How a nanobody meets a helical face of a tRNA deaminase

The surface to be covered is built mostly from helices, with a strand and a loop at its edge. It is a mixed surface: positive and negative side chains stand close together, with small oily patches and an aromatic ring between them. What should a binder place against such a face? The target is the tRNA-specific adenosine deaminase of Candidatus Hamiltonella defensa, possibly only one domain of it, and the binder is a nanobody. Both structures and binding outcomes here are computed, not measured. Numbering runs straight along each chain as shown.

Target sequence: MNIKTLPAPDSELDHHYWMRHALSLAEQAQASGEVPIGAVVVVNNQSIGEGWNQSVMCHDPTAHAEIIALRQAGRHQKNYRLVNATLYVTLEPCMMCVGAIMHSRIRGLVYGAPDPKKGGVAFLTRMMNIQVKRIDIKTDVLSQTCSRMLVDFFQQRRREQKAQVLKK

Starting nanobody, our first reference: EVQLLESGGGLVQPGGSLRLSCAASGRPVSSMMLAWFRQAPGKERELVSEITPTGYTDYADSVKGRFTISRDNSKNTLYLQMNSLKPEDTAVYYCNAFPRVRGEFVEYWGQGTLVTVSS

Backbone model:
């Protein structure tokens, strides 16, 4: 297997590389009928935890991509404190996931698209304005794709719901 | 093993158009995240555009509205249509593929094709 782990001279190319991983996980969620959100936890340019949204299939309201990735990373490191880690996720984390991110003590958070309705980063920055400062936050990495996938998913879900109502 | 071969570069006047092609082998273009990168003389390599297996696209701000990424699954080829070219678009353009191989992501690069935009 030829694994090319080199490009990444600048942080922008590193962020692009890892957001491609998160996007691939989001596509797995989409293929499973889940909200298309994917996440990966990275330390020293290596993935230590991966997740995609599984709330429907697991019957678990906390089974968000970020939570699954953080749990896997914690098991991998045998430590809930994930210092020097960066979490990449395709959509701005909600308040639950920002809370989990803060408890994990990670150094960085990179997300693809903002979530103006349910985004926890913007909410906590406005309301709390202190604790998110200890995390290096970057957004708008492959944001066009990340946003479009979500819009299309929810539009399709609405069409399916209307079709079921009409069949009654 | 994925192999990528770019073509279609050349010299063009400002305001002109070019279409770059990247012939892929080894895996279907519909199964990989595919991208165009470019590197101008003295500058770092930068993302130009990307297309996902399901067809979602992304563009650098500097090329939005002027460039269009596309693919032809029957020819297993990725394209970049470049319109309204500017001298700042002068660079070597690279095709890039990001398949999952045996559970691991692997990045493949073409050799590049030169685009020169000059009066």

Two residues share a name, so keep them apart: the binder's Glu50 meets the target's His16 and Arg20, while the target's Glu50 pairs with the binder's Arg100.

True or false: a variant with threonine 57 to glutamate, phenylalanine 98 to leucine, arginine 100 to glycine and arginine 102 to glycine would outperform the reference in binding the target? In the reference, Thr57 offers a backbone hydrogen bond to target Thr145, Phe98 lies against Tyr17, Arg20 and His21, Arg100 forms its salt bridge, and Arg102 has no steady contact. False: it is predicted to underperform, by a wide margin. The model gives no trustworthy placement, so there are no new contacts to read. One likely contributor is the lost charge at 100, since glycine cannot pair with the target's Glu50. The reference stands.

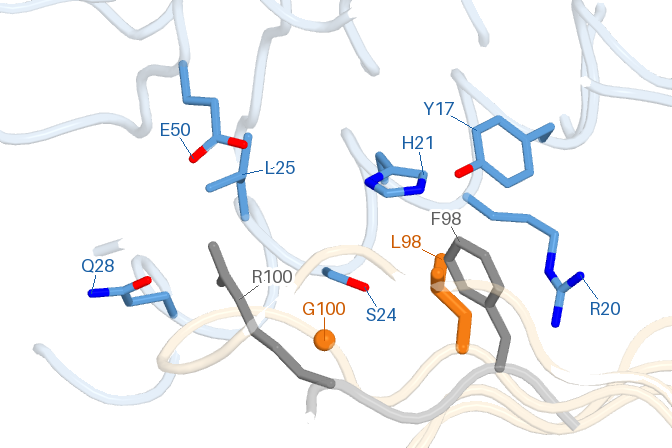
Phenylalanine 98 to leucine and arginine 100 to glycine, beside target Tyr17, Arg20, His21 and Glu50; old side chains are gray, new ones orange and target residues blue. Throughout, dashed lines are the polar contacts of just the one model drawn; the description keeps to bonds found in a majority of the models.

Does combining threonine 52 to arginine with phenylalanine 105 to aspartate sacrifice binding strength? Thr52 only grazes target Glu27 and Thr145; Phe105 rests on His21 and Ser24. Yes, predicted strength is sacrificed, and heavily. Again the pose is too uncertain to interpret. Aspartate is small and charged, so it probably cannot replace the broad contact of an aromatic ring, though the two edits are not separated. The reference is unchanged.

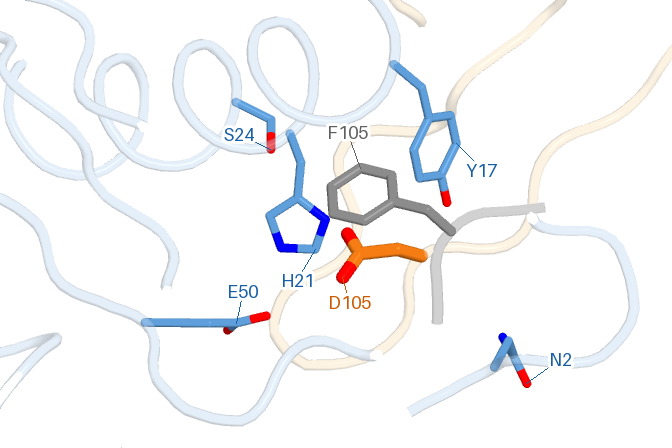
Phenylalanine 105 to aspartate, with target His21 and Ser24 nearby.

True or false: compared with the reference, methionine 33 to isoleucine plus aspartate 58 to glutamate changes binding very little? Met33 packs against target Arg20, Leu23 and Ser24. Asp58 sits against Leu142 and Gln144, and its side chain hydrogen-bonds with both the backbone and the side chains of Gln144 and Thr145. True, by prediction: the two are about level. Ile33 keeps only Arg20, while Glu58 keeps its predecessor's contacts and adds the backbone of Ser143. Both edits preserve the character of the side chain, oily for oily and acid for acid, which may be why little moves. A tie is not carried forward.

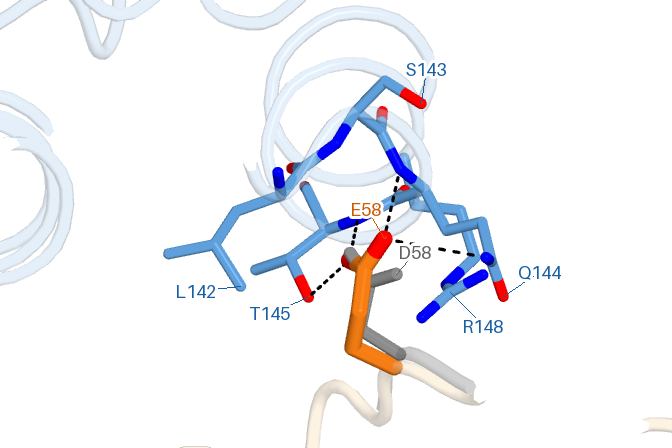
Aspartate 58 to glutamate, facing target Leu142, Ser143, Gln144 and Thr145.

Tighter or looser binding after methionine 33 to isoleucine and phenylalanine 98 to leucine? Met33 has the same three neighbors as before, and Phe98 still covers Tyr17, Arg20 and His21. Looser, the prediction says, and by a lot. No dependable pose emerges. The same isoleucine was harmless beside glutamate 58 in the previous round, so suspicion falls on position 98, where leucine lacks the flat aromatic ring. That is an inference, not an isolated test. The reference stays.

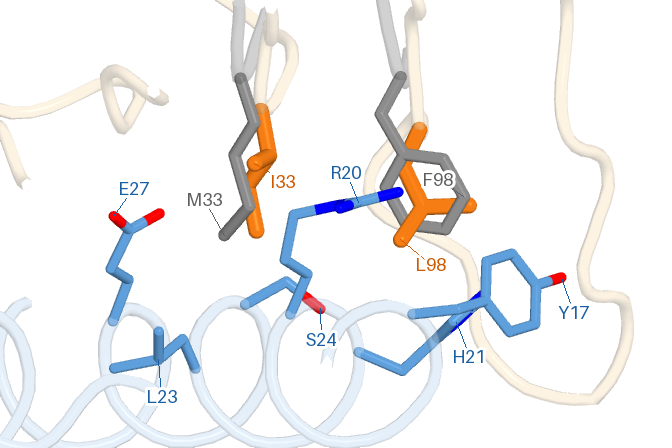
Methionine 33 to isoleucine and phenylalanine 98 to leucine, near target Tyr17, Arg20, His21, Leu23 and Ser24.

Does changing proline 53 to alanine and aspartate 58 to glutamine reduce the binder's affinity for the target? Pro53 brushes Glu27; Asp58 has the packing and hydrogen bonds already described. No, affinity is predicted to increase. Gln58 still packs on Leu142 and Gln144 but now hydrogen-bonds only with Thr145, through its backbone and side chain. Ala53 touches no more than proline did. The gains lie beside it: Thr52 and the backbone of Thr54 each hydrogen-bond to Glu27, while Met33 loses Ser24. Perhaps better contact with Glu27 outweighs the thinner bonding at 58, but neither edit can claim the credit. Both are carried forward in a new reference.

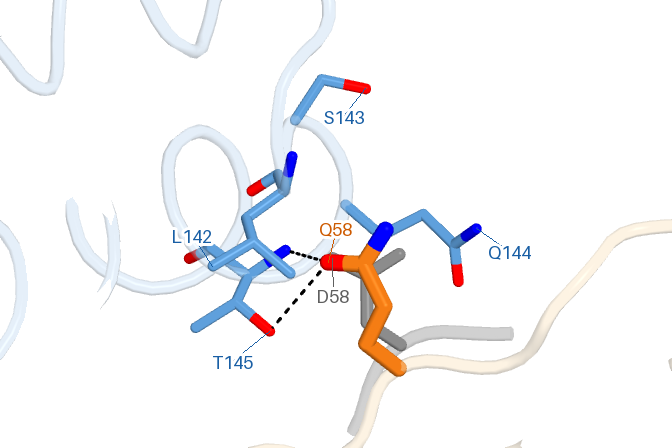
Aspartate 58 to glutamine, beside target Leu142, Ser143, Gln144 and Thr145.

True or false: the variant with tyrosine 56 to glutamate and tyrosine 59 to histidine would outperform the reference? Tyr56 packs on target Arg148, Met149 and Asp152 and hydrogen-bonds to Asp152. Tyr59 uses its backbone to reach Gln144. False; it is predicted to fall far short. The model cannot place it with confidence. Glutamate would bring a negative charge toward negative Asp152, a plausible source of trouble. Neither edit is kept.

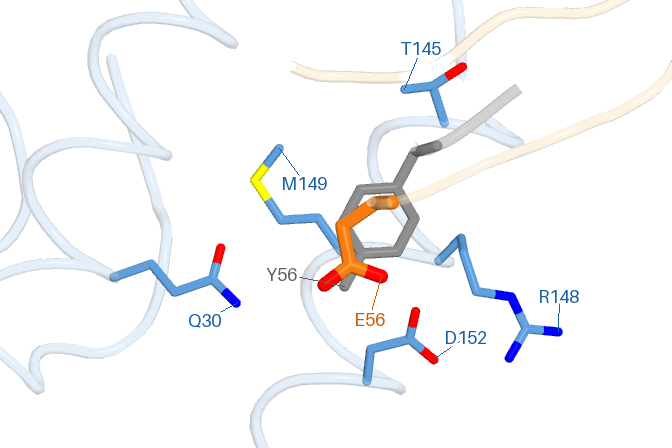
Tyrosine 56 to glutamate, near target Arg148, Met149 and Asp152.

Does a set of four sacrifice binding strength: phenylalanine 98 to leucine, phenylalanine 105 to tyrosine, glutamate 107 to serine and tyrosine 108 to glutamate? Phe98 and Phe105 hold their usual places, Glu107 packs on Tyr17 and forms a salt bridge with Arg20, and Tyr108 has no steady contact. Yes, some predicted strength is lost, though this is not a collapse. Tyr105 adds Leu25 and a hydrogen bond to Gln28, but Leu98 loses Tyr17 and Ser107 keeps only Tyr17. Glu108 remains idle. Elsewhere, the binder's Glu50 gains Leu142 but gives up its hydrogen bond to His16, Phe37 leaves His16, and Gln58 no longer packs on Gln144. Uncharged serine cannot answer Arg20's positive charge, which probably costs something. The reference holds.

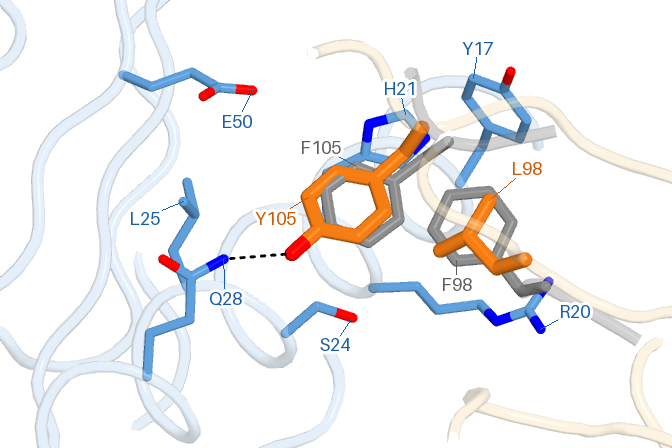
Phenylalanine 105 to tyrosine and phenylalanine 98 to leucine, among target Tyr17, Arg20, His21, Ser24, Leu25 and Gln28.

True or false: compared with the reference, tyrosine 56 to asparagine with phenylalanine 98 to leucine changes binding very little? Tyr56 covers Arg148, Met149 and Asp152; Phe98 covers Tyr17, Arg20 and His21. False; predicted binding deteriorates sharply. No reliable pose remains. Each edit swaps an aromatic ring for a smaller side chain, so lost surface contact is a reasonable guess. Both are dropped.

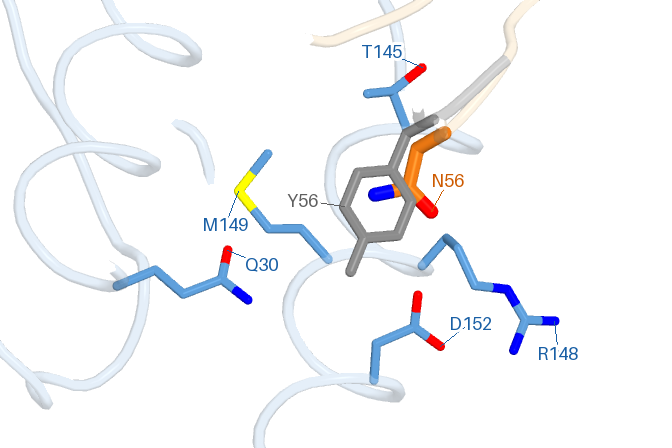
Tyrosine 56 to asparagine, with target Arg148, Met149 and Asp152.

Tighter or looser binding after tyrosine 56 to tryptophan and glutamate 107 to aspartate? The ring at 56 has the contacts just named, and Glu107 has its packing on Tyr17 and its salt bridge with Arg20. Looser, and markedly so in the prediction. Trp56 keeps Met149 and Asp152 but loses Arg148 and the hydrogen bond. Asp107 retains both of its predecessor's contacts, and Phe105 even gains a backbone hydrogen bond to Tyr17. Tryptophan is bulkier and may fit poorly at 56, yet these contacts hardly account for so large a drop. The reference remains.

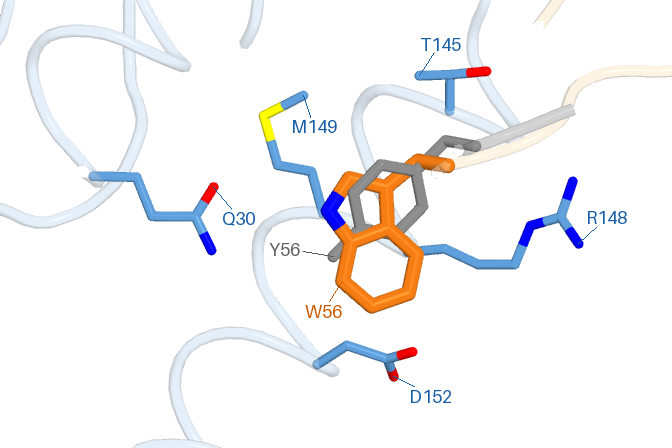
Tyrosine 56 to tryptophan, beside target Arg148, Met149 and Asp152.

Does pairing threonine 57 to tyrosine with phenylalanine 98 to proline reduce affinity? Thr57 now lies lightly against Gln144 and Thr145, while Phe98 keeps its three neighbors. Yes, affinity is predicted to decrease greatly. The pose is not dependable. Proline is small and has no aromatic ring, so the surface around Tyr17 and His21 is probably left poorly covered. Nothing is carried forward.

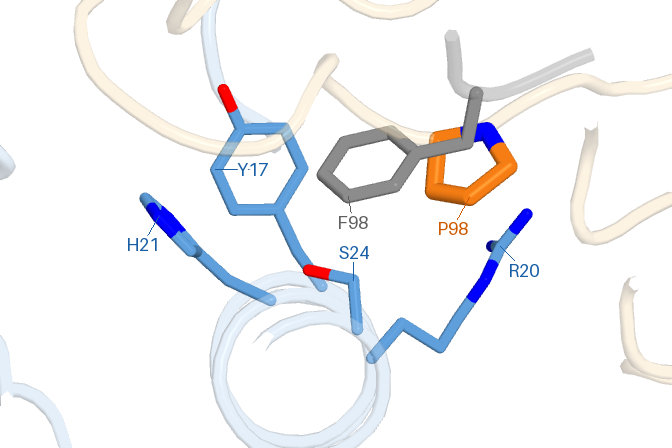
Phenylalanine 98 to proline, near target Tyr17, Arg20 and His21.

True or false: the variant with threonine 54 to leucine, tyrosine 59 to tryptophan, proline 99 to leucine and tyrosine 108 to alanine would outperform the reference? Thr54 hydrogen-bonds to Glu27 through both backbone and side chain, and Tyr59 reaches Gln144 through its backbone. Positions 99 and 108 have no steady contact. True, according to the prediction. Leu54 keeps the backbone bond and packs on Glu27; Trp59 keeps its own and packs on Gln144. Leu99 stays free, Ala108 just grazes Asn2, Met33 regains Ser24, and the binder's Glu50 stops packing on Arg20. Larger side chains at 54 and 59 may simply cover more surface, but the four edits share the credit. All four enter the new reference.

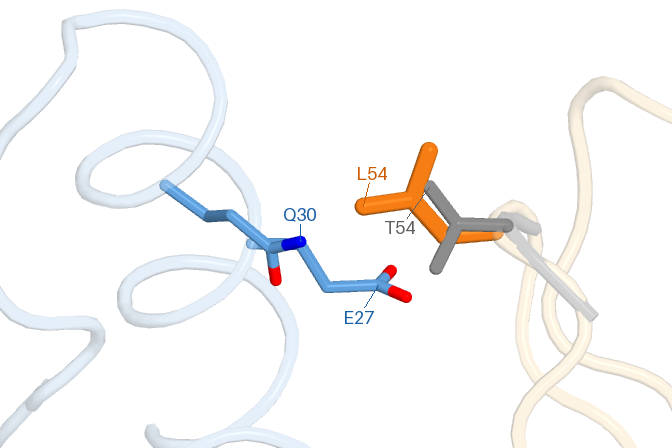
Threonine 54 to leucine, against target Glu27 and Gln30.

Does changing leucine 54 to valine and threonine 57 to arginine sacrifice strength? Leu54 has its backbone bond and packing at Glu27; Thr57 has its backbone bond to Thr145. Yes, the prediction shows a plain loss. Val54 still packs on Glu27, but both backbone bonds disappear, and Arg57 makes only light contact with Gln144 and Thr145. Trp59 also loses its packing on Gln144, although the binder's Glu50 packs on Arg20 again. Valine is shorter than leucine and may cover Glu27 less well. The reference is kept.

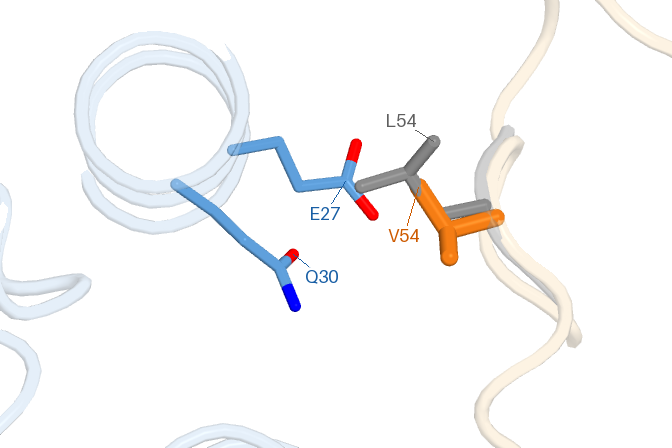
Leucine 54 to valine, with target Glu27 and Gln30.

True or false: compared with the reference, methionine 33 to isoleucine and tryptophan 59 back to tyrosine changes binding very little? Met33 packs on Arg20, Leu23 and Ser24; Trp59 has its backbone bond and its packing on Gln144. False; predicted binding improves. Yet Ile33 keeps only Arg20, and Tyr59 keeps only the backbone bond. Ala53 gains a backbone hydrogen bond to Glu27, while Tyr56 loses its bond to Asp152. This tally does not clearly explain the gain. Both edits are carried forward.

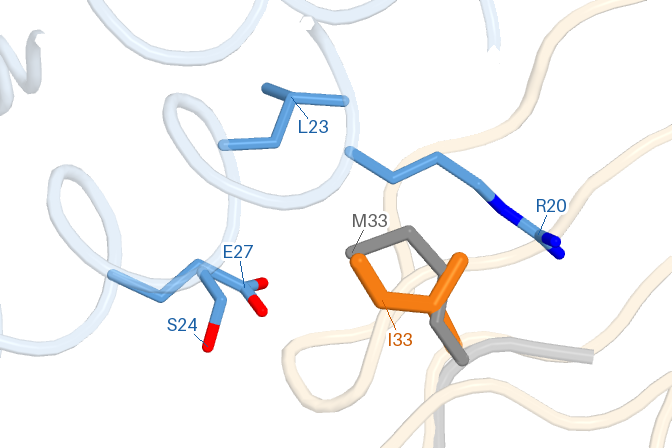
Methionine 33 to isoleucine, near target Arg20, Leu23 and Ser24.

Tighter or looser binding after leucine 54 to arginine, asparagine 96 to tryptophan, glutamate 107 to isoleucine and alanine 108 to tyrosine? Leu54 packs on Glu27 and Gln30 and keeps its backbone bond to Glu27. Asn96 hydrogen-bonds to Arg20, Glu107 forms its salt bridge there and packs on Tyr17, and Ala108 is free. Looser, by a large predicted margin. Arg54 keeps every contact and adds a hydrogen bond to Gln30; Tyr108 packs on Asn2. There are gains elsewhere too: Tyr56 packs on Gln30, Arg100 hydrogen-bonds to His21, and Phe105's backbone bonds to Tyr17. But Trp96 merely packs on Arg20, and Ile107 merely on Tyr17. The binder's Glu50 loses its bond to His16, Thr57 its backbone bond to Thr145, and Gln58 its bond to the backbone of Gln144. Replacing a charged partner of Arg20 with an oily one is a likely cost. The reference stands.

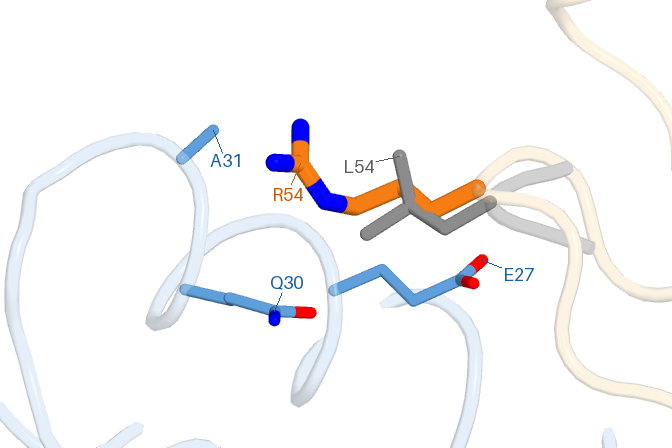
Leucine 54 to arginine, beside target Glu27, Gln30 and Ala31.

Does glutamine 58 to glutamate with alanine 108 to tyrosine reduce affinity? Gln58 packs on Leu142 and Gln144 and bonds to the backbone of Gln144 and Thr145; Ala108 has no steady contact. No, predicted affinity seems steady. Glu58 adds the backbone of Ser143 and the side chains of Gln144 and Thr145, while Tyr108 stays free. Against that, Ile33 loses Arg20 and Phe98 loses Tyr17. Tyr56 trades its bond to Gln30 for one to Asp152, and Phe105 gains Leu25. Glutamine and glutamate are similar in size and both polar, which may be why they are interchangeable here. The reference does not change.

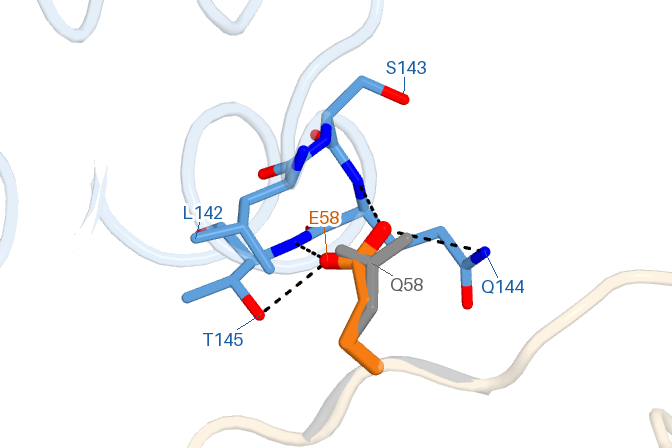
Glutamine 58 to glutamate, facing target Leu142, Ser143, Gln144 and Thr145.

The best design overall is therefore the one that took isoleucine 33 and restored Tyr59. It is predicted to bind far better than the starting nanobody, from which it differs by Ile33, Ala53, Leu54, Gln58, Leu99 and Ala108.

Best design: EVQLLESGGGLVQPGGSLRLSCAASGRPVSSMILAWFRQAPGKERELVSEITALGYTQYADSVKGRFTISRDNSKNTLYLQMNSLKPEDTAVYYCNAFLRVRGEFVEAWGQGTLVTVSS

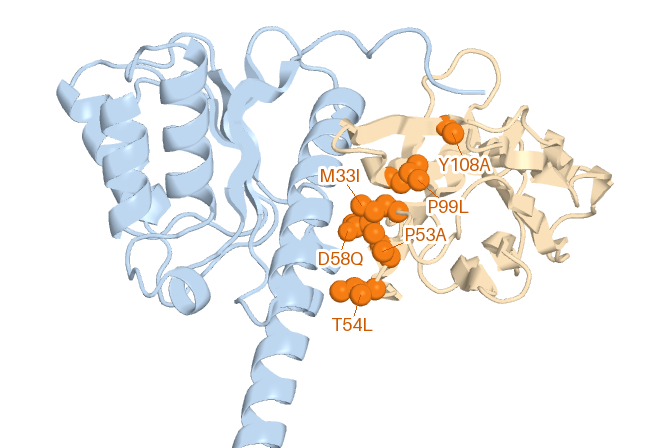
The whole complex, with the target pale blue, the binder pale orange and the side chains that differ from the start shown as orange spheres.

What, then, does this target want from a binder? The predictions favor aromatic rings at 56, 98 and 105. Tyrosine at 56 covers Arg148, Met149 and Asp152, and every replacement tried there coincides with a large loss. Phenylalanine at 98 covers Tyr17, Arg20 and His21; leucine and proline always appear in weaker variants, though never alone. At 105, phenylalanine is the safe choice, since aspartate and tyrosine both appear only in losing sets.

They also favor matching the target's charges: Glu107 for Arg20, and Arg100 for the target's Glu50. Serine, aspartate and isoleucine at 107 all come with losses, but always in company, and aspartate keeps the salt bridge, so charge alone may not suffice. Asn96 also serves Arg20 and is best left alone.

Around Glu27, leucine at 54 looks better than threonine or valine, while arginine there remains unresolved. Position 58 wants a polar side chain that can hydrogen-bond near Gln144 and Thr145, and acid or amide will do. Thr57 is best kept, as each substitution accompanies a loss. Position 33 accepts methionine or isoleucine, 59 accepts tyrosine or tryptophan, and 108 seems to matter little. Above all, avoid trimming the aromatic rings, placing an acid near Asp152, or leaving Arg20 without its charged partner.